User: The target is 2-amino-4-hydroxy-6-hydroxymethyldihydropteridine pyrophosphokinase from Verrucomicrobiae: MPTSTRPCGIALGSNLGDRAASLTRASDLLQAQFGAIRQSGLYATEPQNCPPGSPDYINAVVELDCGLEPEALLQATQTIERELGRTRTGIYGEPRTVDLDILYMGSLTHHSPSLTLPHPRLHLRRFVLLPLADIRPGLILPGQSMTVRELLDHLPSGEPEPELIATHW

The starting design is a 70-residue minibinder: QRRRWTRADYEYYLRELARLVEAAADSPRGEHWAAWYEKLRRRFDAGEIDEFDQMLLQFLLEGVRDALAQ

Modelled complex:
């Protein structure tokens, strides 16, 4: 019997090089492996917990369907990060970094040294919730009583607002 | 470190993908893979293939093979 799939949310971020191209490449590799995905818009955000003068991040969220176990999906996202980090030959001197963070896998809860699901801080981060609301505004994750849209609306106003920079990418 | 493919290497693997896509045509994701194949075929024919297209083709081959093995 085939294993059922579940919707898996993944946050994408980059603050080095051609950041939009890095996210597009990561999304293309996810689509190649997992099939069609839902994509948020692209957002520019001020970096969180980074040294002063760090460049803005470009952020997006995607949702894909997969039947992998949590650690196997982590391996898949880490493989993409490594592959895109390696493609620097012939590209002028900027390391290309893309971060892929698993936000949720259906309604699973999971705790290991390498992976906590749902992501333990997603409900605190405007740069995650805003793009996630593009694709799943009504989602309620384990441990939350509010939808993604409601969580976003209840965040304190002290964080810089992410700026939508592209709806299609 | 993965060696960079020649144009002949790329064409070989593009033909492999075509075969796998046809074998997977009735799967839930068959139309998705066919669309990716057509996009890569057009880029190959236009001489627009780059290092990322090699990586993308490798991921597609793995994904379709995994699906067919289920």

Where do they meet?

Reply: The binder's second and third helices lie against a mostly helical site, where target Leu29, Ala32 and Ile80 offer nonpolar surface among charged Arg25, Asp28 and Glu83. None of these binders has been made or tested; structures and outcomes alike are computed.

User: In the binder's third helix, Phe52 rests against target Arg25, Asp28, Leu29 and Leu84, and binder Leu60 against target Ala32. Is the Phe52Glu, Leu60Trp design worse at binding?

Reply: Yes, it is predicted to be far worse, with no reliable placement. Burying a charge or crowding in a large ring could each be responsible.

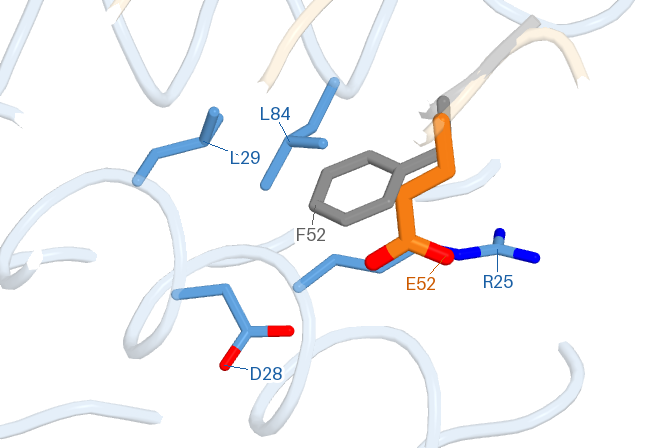
Phe52Glu, overlaid on the earlier pose near target Arg25, Asp28, Leu29 and Leu84, with the old side chain gray, the new orange and target residues blue. Each close-up shows one of several predicted models, with close polar atoms joined by dashes; the discussion ignores those that don't recur across predictions.

User: Binder Asp66, in the same helix, has no steady contact. Does binding survive Asp66Gln intact?

Reply: Yes, predicted binding is about the same. Gln66 only grazes target Gln33 and Leu68, suggesting a peripheral position. Asp66 stays.

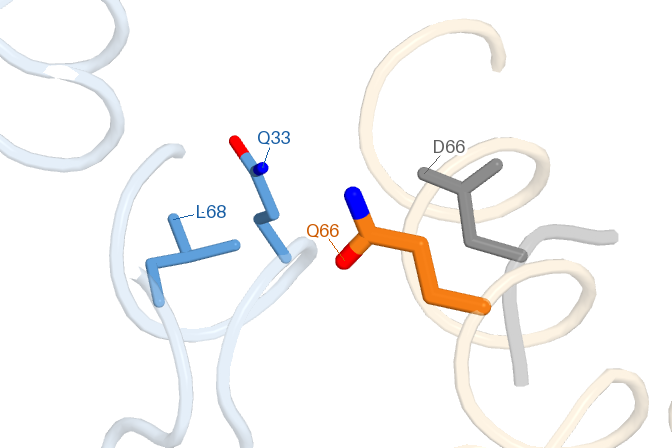
Asp66Gln beside target Gln33 and Leu68.

User: Does Phe52Arg alone, replacing the ring against target Leu29 and its neighbors, weaken or strengthen binding?

Reply: It weakens predicted binding greatly, and no dependable pose emerges. Arginine probably cannot replace the ring's nonpolar packing, even with target Asp28 nearby.

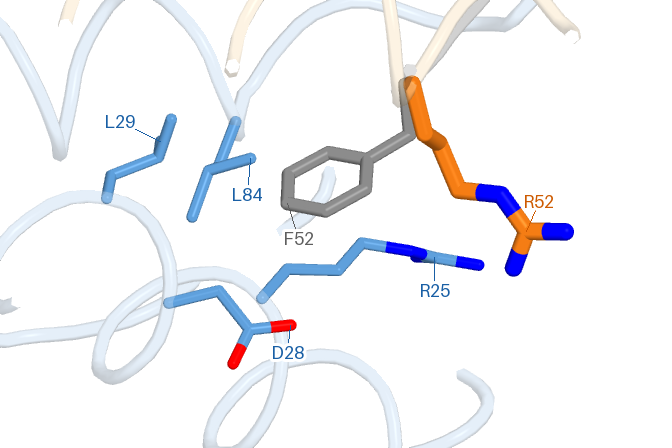
Phe52Arg with target Arg25, Asp28, Leu29 and Leu84.

User: Binder Phe59, also in helix three, contacts target Leu29, Ile80 and Glu83. Is a design with Phe59Ile, plus Leu60Arg over target Ala32, worse?

Reply: Yes, far worse in the prediction, which finds no convincing pose. The lost ring, a charge on nonpolar surface, or both could be the cause.

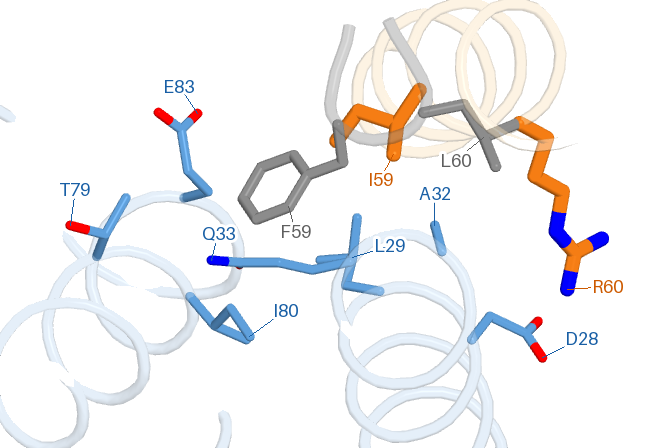
Phe59Ile and Leu60Arg near target Leu29, Ala32, Ile80 and Glu83.

User: Further along that helix, binder Glu62 has no stable partner on the target. Does binding survive Glu62Ile?

Reply: Yes, and it is predicted to improve, so this becomes the working design. Binder Ile62 and Phe59 both gain packing against target Gln33, while binder Trp36 loses target Gln31. The benefit may come from that packing or from removing a charge at the interface's edge.

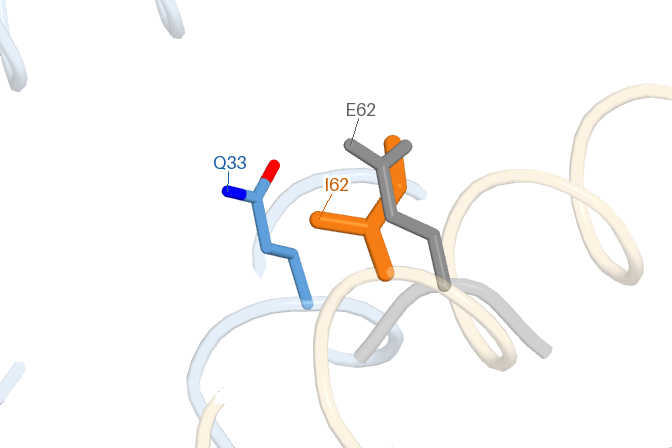
Glu62Ile next to target Gln33.

User: Does Leu60Met, at the contact with target Ala32, weaken or strengthen binding?

Reply: It strengthens modelled binding and joins the working design. Met60 still covers target Ala32, and binder Trp36 now meets target Gln31 and Ala32, though some other contacts drop away. Flexible methionine may let its neighbors settle better.

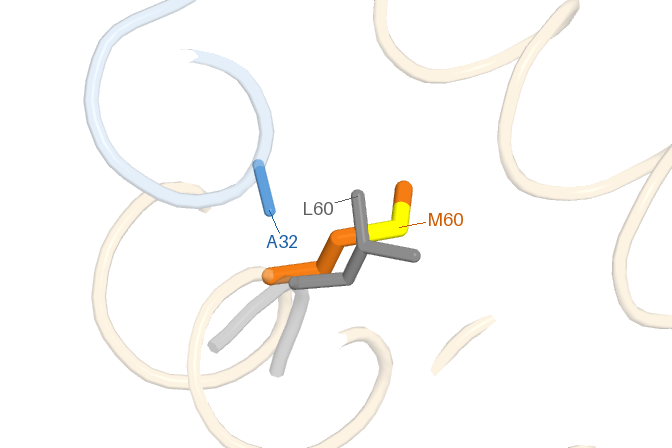
Leu60Met against target Ala32.

User: Binder Leu56, one turn earlier, leans on target Asp28. Is Leu56Val worse than the working design?

Reply: No, it is predicted to be equivalent. Val56 only brushes target Leu29 and Ala32, so a smaller nonpolar group seems sufficient. Leu56 is retained.

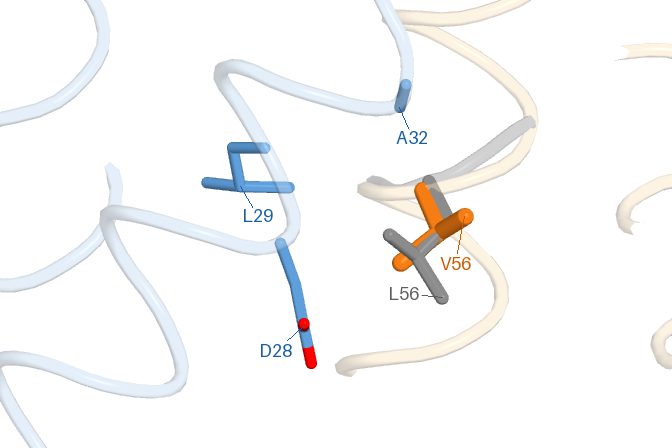
Leu56Val with target Asp28, Leu29 and Ala32.

User: Neighboring binder Met55 lies against target Leu29 and Glu83. Does binding survive Met55Glu intact?

Reply: No, computed binding weakens, so Met55 stays. Glu55 gives up that packing and puts a negative charge near target Glu83, which probably repels it.

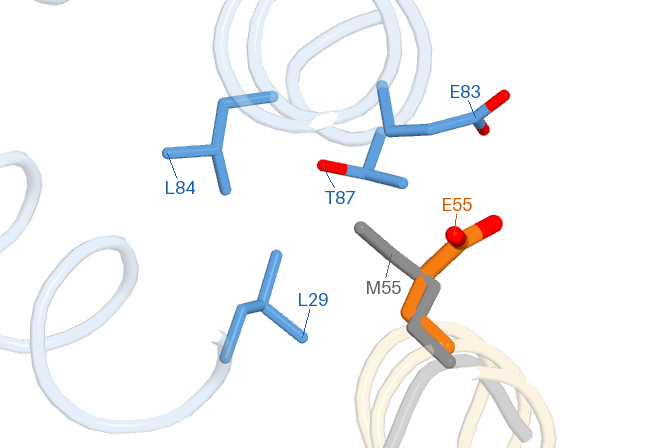
Met55Glu near target Leu29, Glu83, Leu84 and Thr87.

User: In the binder's loops, Arg2 forms a salt bridge with target Glu83, and binder Arg29 touches target Gly35. Do Arg2Leu and Arg29Ile together weaken or strengthen binding?

Reply: They weaken it in the prediction, and neither is kept. Leu2 hardly reaches target Glu83 and Arg86, and binder Ile29 has no lasting contact. Either loss could explain the result.

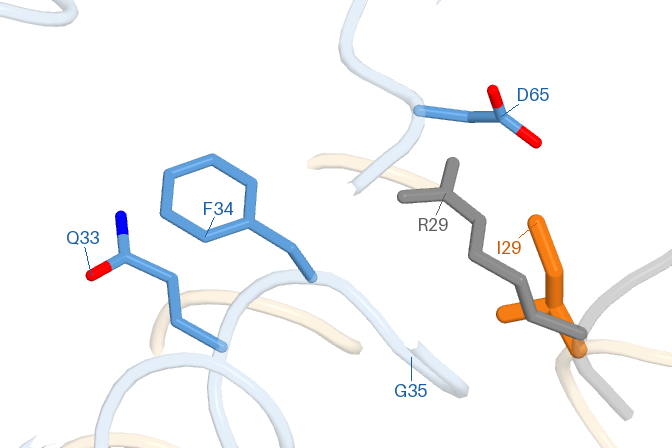
Arg29Ile near target Gln33, Phe34 and Gly35.

User: Binder Ile62 sits against target Gln33. Is the Ile62Thr design worse at binding?

Reply: No, predicted binding is similar, although Thr62 only skims target Gln33. This suggests the earlier gain owes more to removing glutamate than to isoleucine's packing. The working design keeps Ile62.

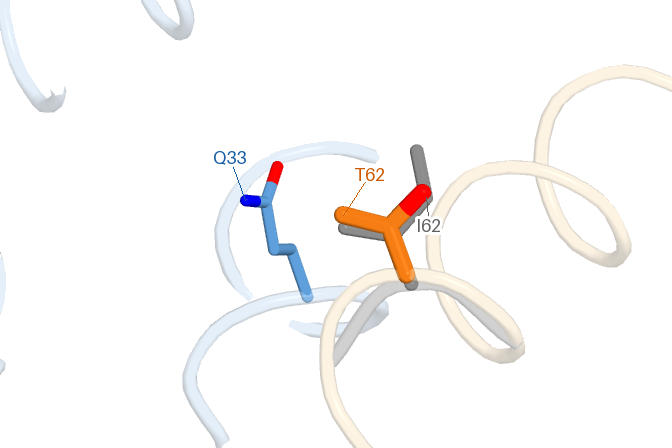
Ile62Thr beside target Gln33.

User: Binder Asp66 now lightly touches target Gln33 and Leu68. Does binding survive Asp66Glu intact?

Reply: Yes, it holds steady in the model. The longer side chain hydrogen-bonds to target Gln33, but an exposed bond may offer little over bonding to water. Asp66 remains.

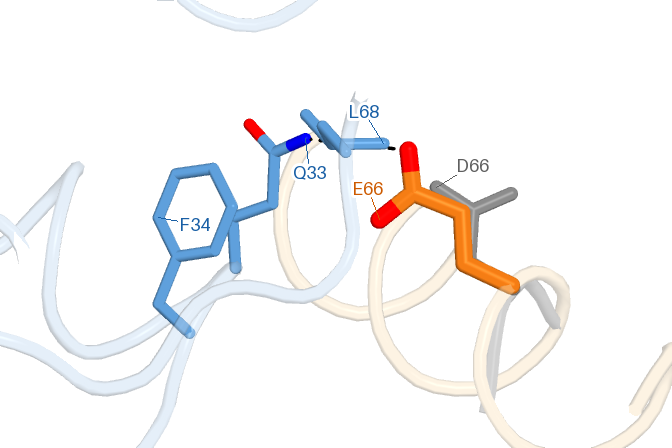
Asp66Glu with target Gln33, Phe34 and Leu68.

User: Binder Phe52 currently spans target Arg25, Asp28 and Leu29. Does Phe52Leu weaken or strengthen binding?

Reply: It sharply weakens predicted binding and is dropped. Of those partners, Leu52 keeps only Arg25. Being nonpolar is apparently not enough without the ring's breadth.

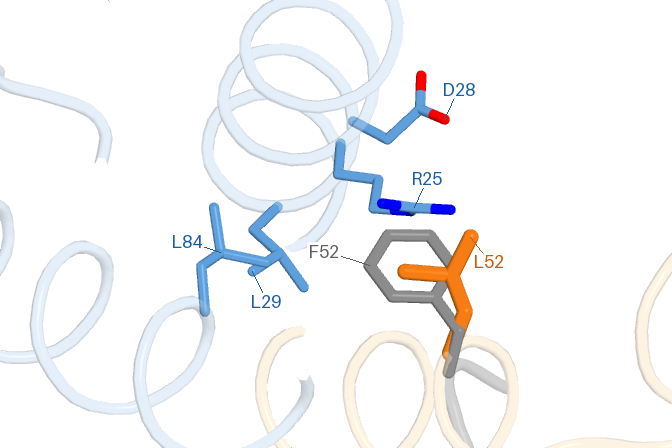
Phe52Leu among target Arg25, Asp28, Leu29 and Leu84.

User: Asp9, in the binder's first helix, has no steady contact, while binder Arg29 meets target Gly35. Is the Asp9Glu, Arg29Gln design worse?

Reply: No, it is predicted to bind better, and both mutations enter the working design. Gln29 keeps the contact with target Gly35 and hydrogen-bonds to the backbone of target Ala36, while binder Glu9 still has no steady partner. The new bond may help, but neither mutation is isolated.

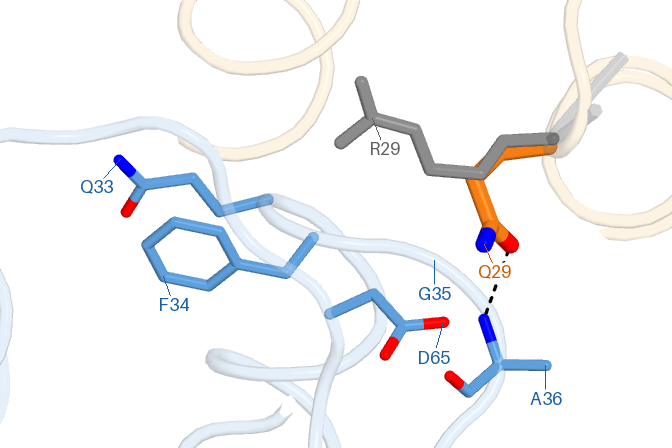
Arg29Gln near target Gln33, Phe34, Gly35 and Ala36.

User: In helix three, binder Glu51 grazes target Arg86, and binder Phe52 covers target Arg25, Asp28 and Leu29. Does binding survive Glu51Asp with Phe52Ile?

Reply: No, predicted binding falls steeply, so neither is kept. Asp51 makes no steady contact, Ile52 holds only target Arg25, and binder Phe59 loses target Thr79. The resemblance to Phe52Leu points to the missing ring, though Glu51Asp may contribute.

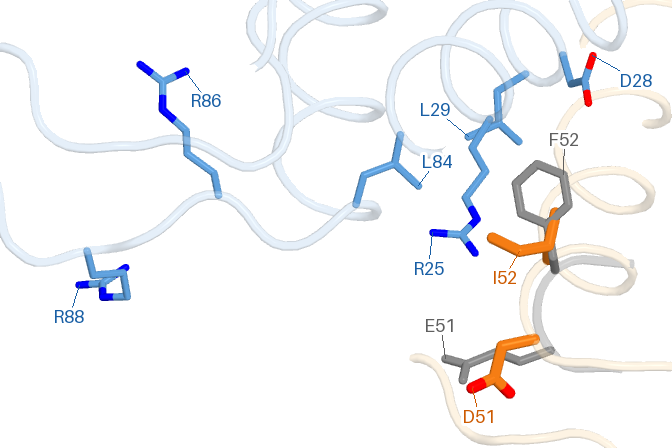
Phe52Ile and Glu51Asp with target Arg25, Asp28, Leu29 and Arg86.

User: Trp36, in the binder's second helix, lies across target Asp28, Gln31 and Ala32. Does Trp36Gln weaken or strengthen binding?

Reply: Neither; modelled binding is steady, and Trp36 stays. Gln36 just brushes target Gln31 and Ala32, and binder Gln29 loses its bond to target Ala36. The contacts don't explain why these losses cost so little.

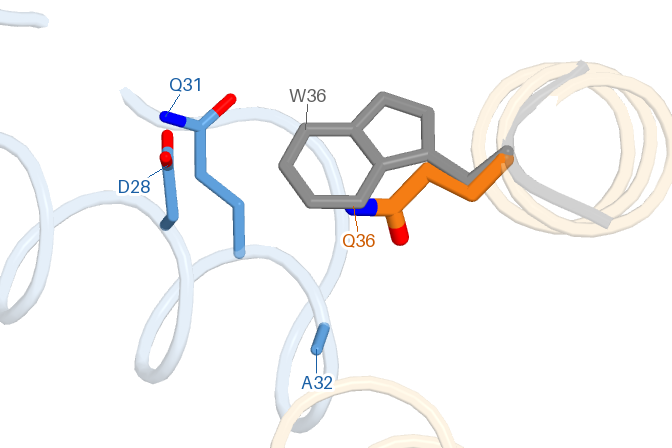
Trp36Gln beside target Asp28, Gln31 and Ala32.

User: Binder Leu56 now contacts target Asp28 and Leu29. Is Leu56Asn worse than the working design?

Reply: Yes, it is predicted to be far worse. Asn56 makes only glancing contacts, and binder Phe52 loses target Asp28 and Leu29. Since valine is tolerated, polarity is a likelier problem than size.

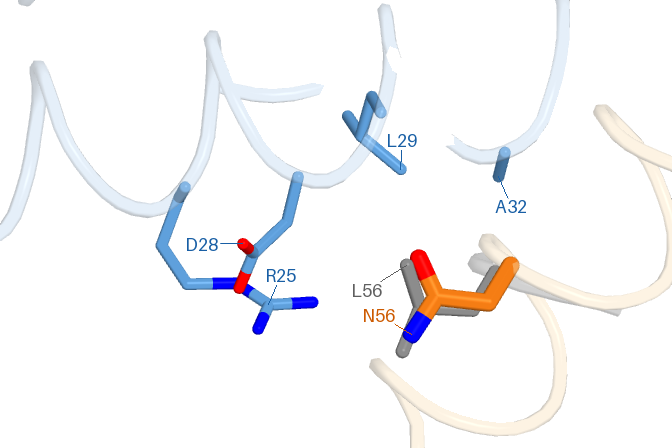
Leu56Asn with target Arg25, Asp28, Leu29 and Ala32.

User: Which design is best overall?

Reply: The one carrying Asp9Glu, Arg29Gln, Leu60Met and Glu62Ile has a confidently modelled interface and is predicted to bind far better than the start: QRRRWTRAEYEYYLRELARLVEAAADSPQGEHWAAWYEKLRRRFDAGEIDEFDQMLLQFMLIGVRDALAQ

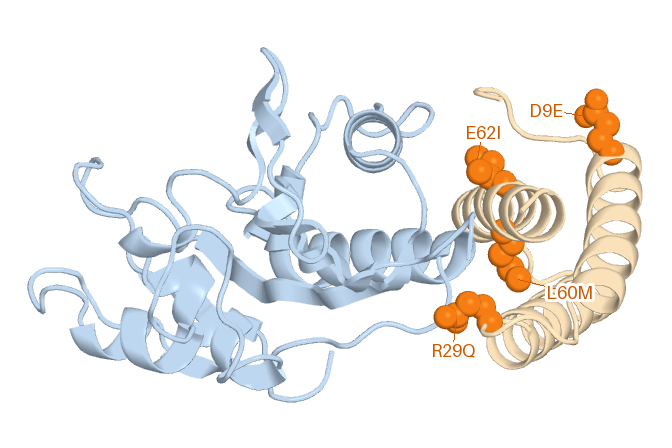
The final complex, with the target pale blue, the binder pale orange and changed side chains as orange spheres.

User: What does this target want from a binder?

Reply: The predictions favor a nonpolar face on the binder's third helix, covering target Leu29 and Ala32. That means phenylalanine at binder position 52, methionine at 55, leucine or valine at 56, and methionine over leucine at 60. Binder Phe59 makes broad contacts, though it is never changed alone.

At the binder's rim, they favor uncharged isoleucine or threonine at 62, and Gln29 paired with Glu9. Positions 36 and 66 tolerate the substitutions tried.

They argue against losing the ring at 52, putting polar asparagine at 56, or placing an acid at 55 beside target Glu83. Phe59Ile with Leu60Arg, and Arg2Leu with Arg29Ile, are disfavored as pairs.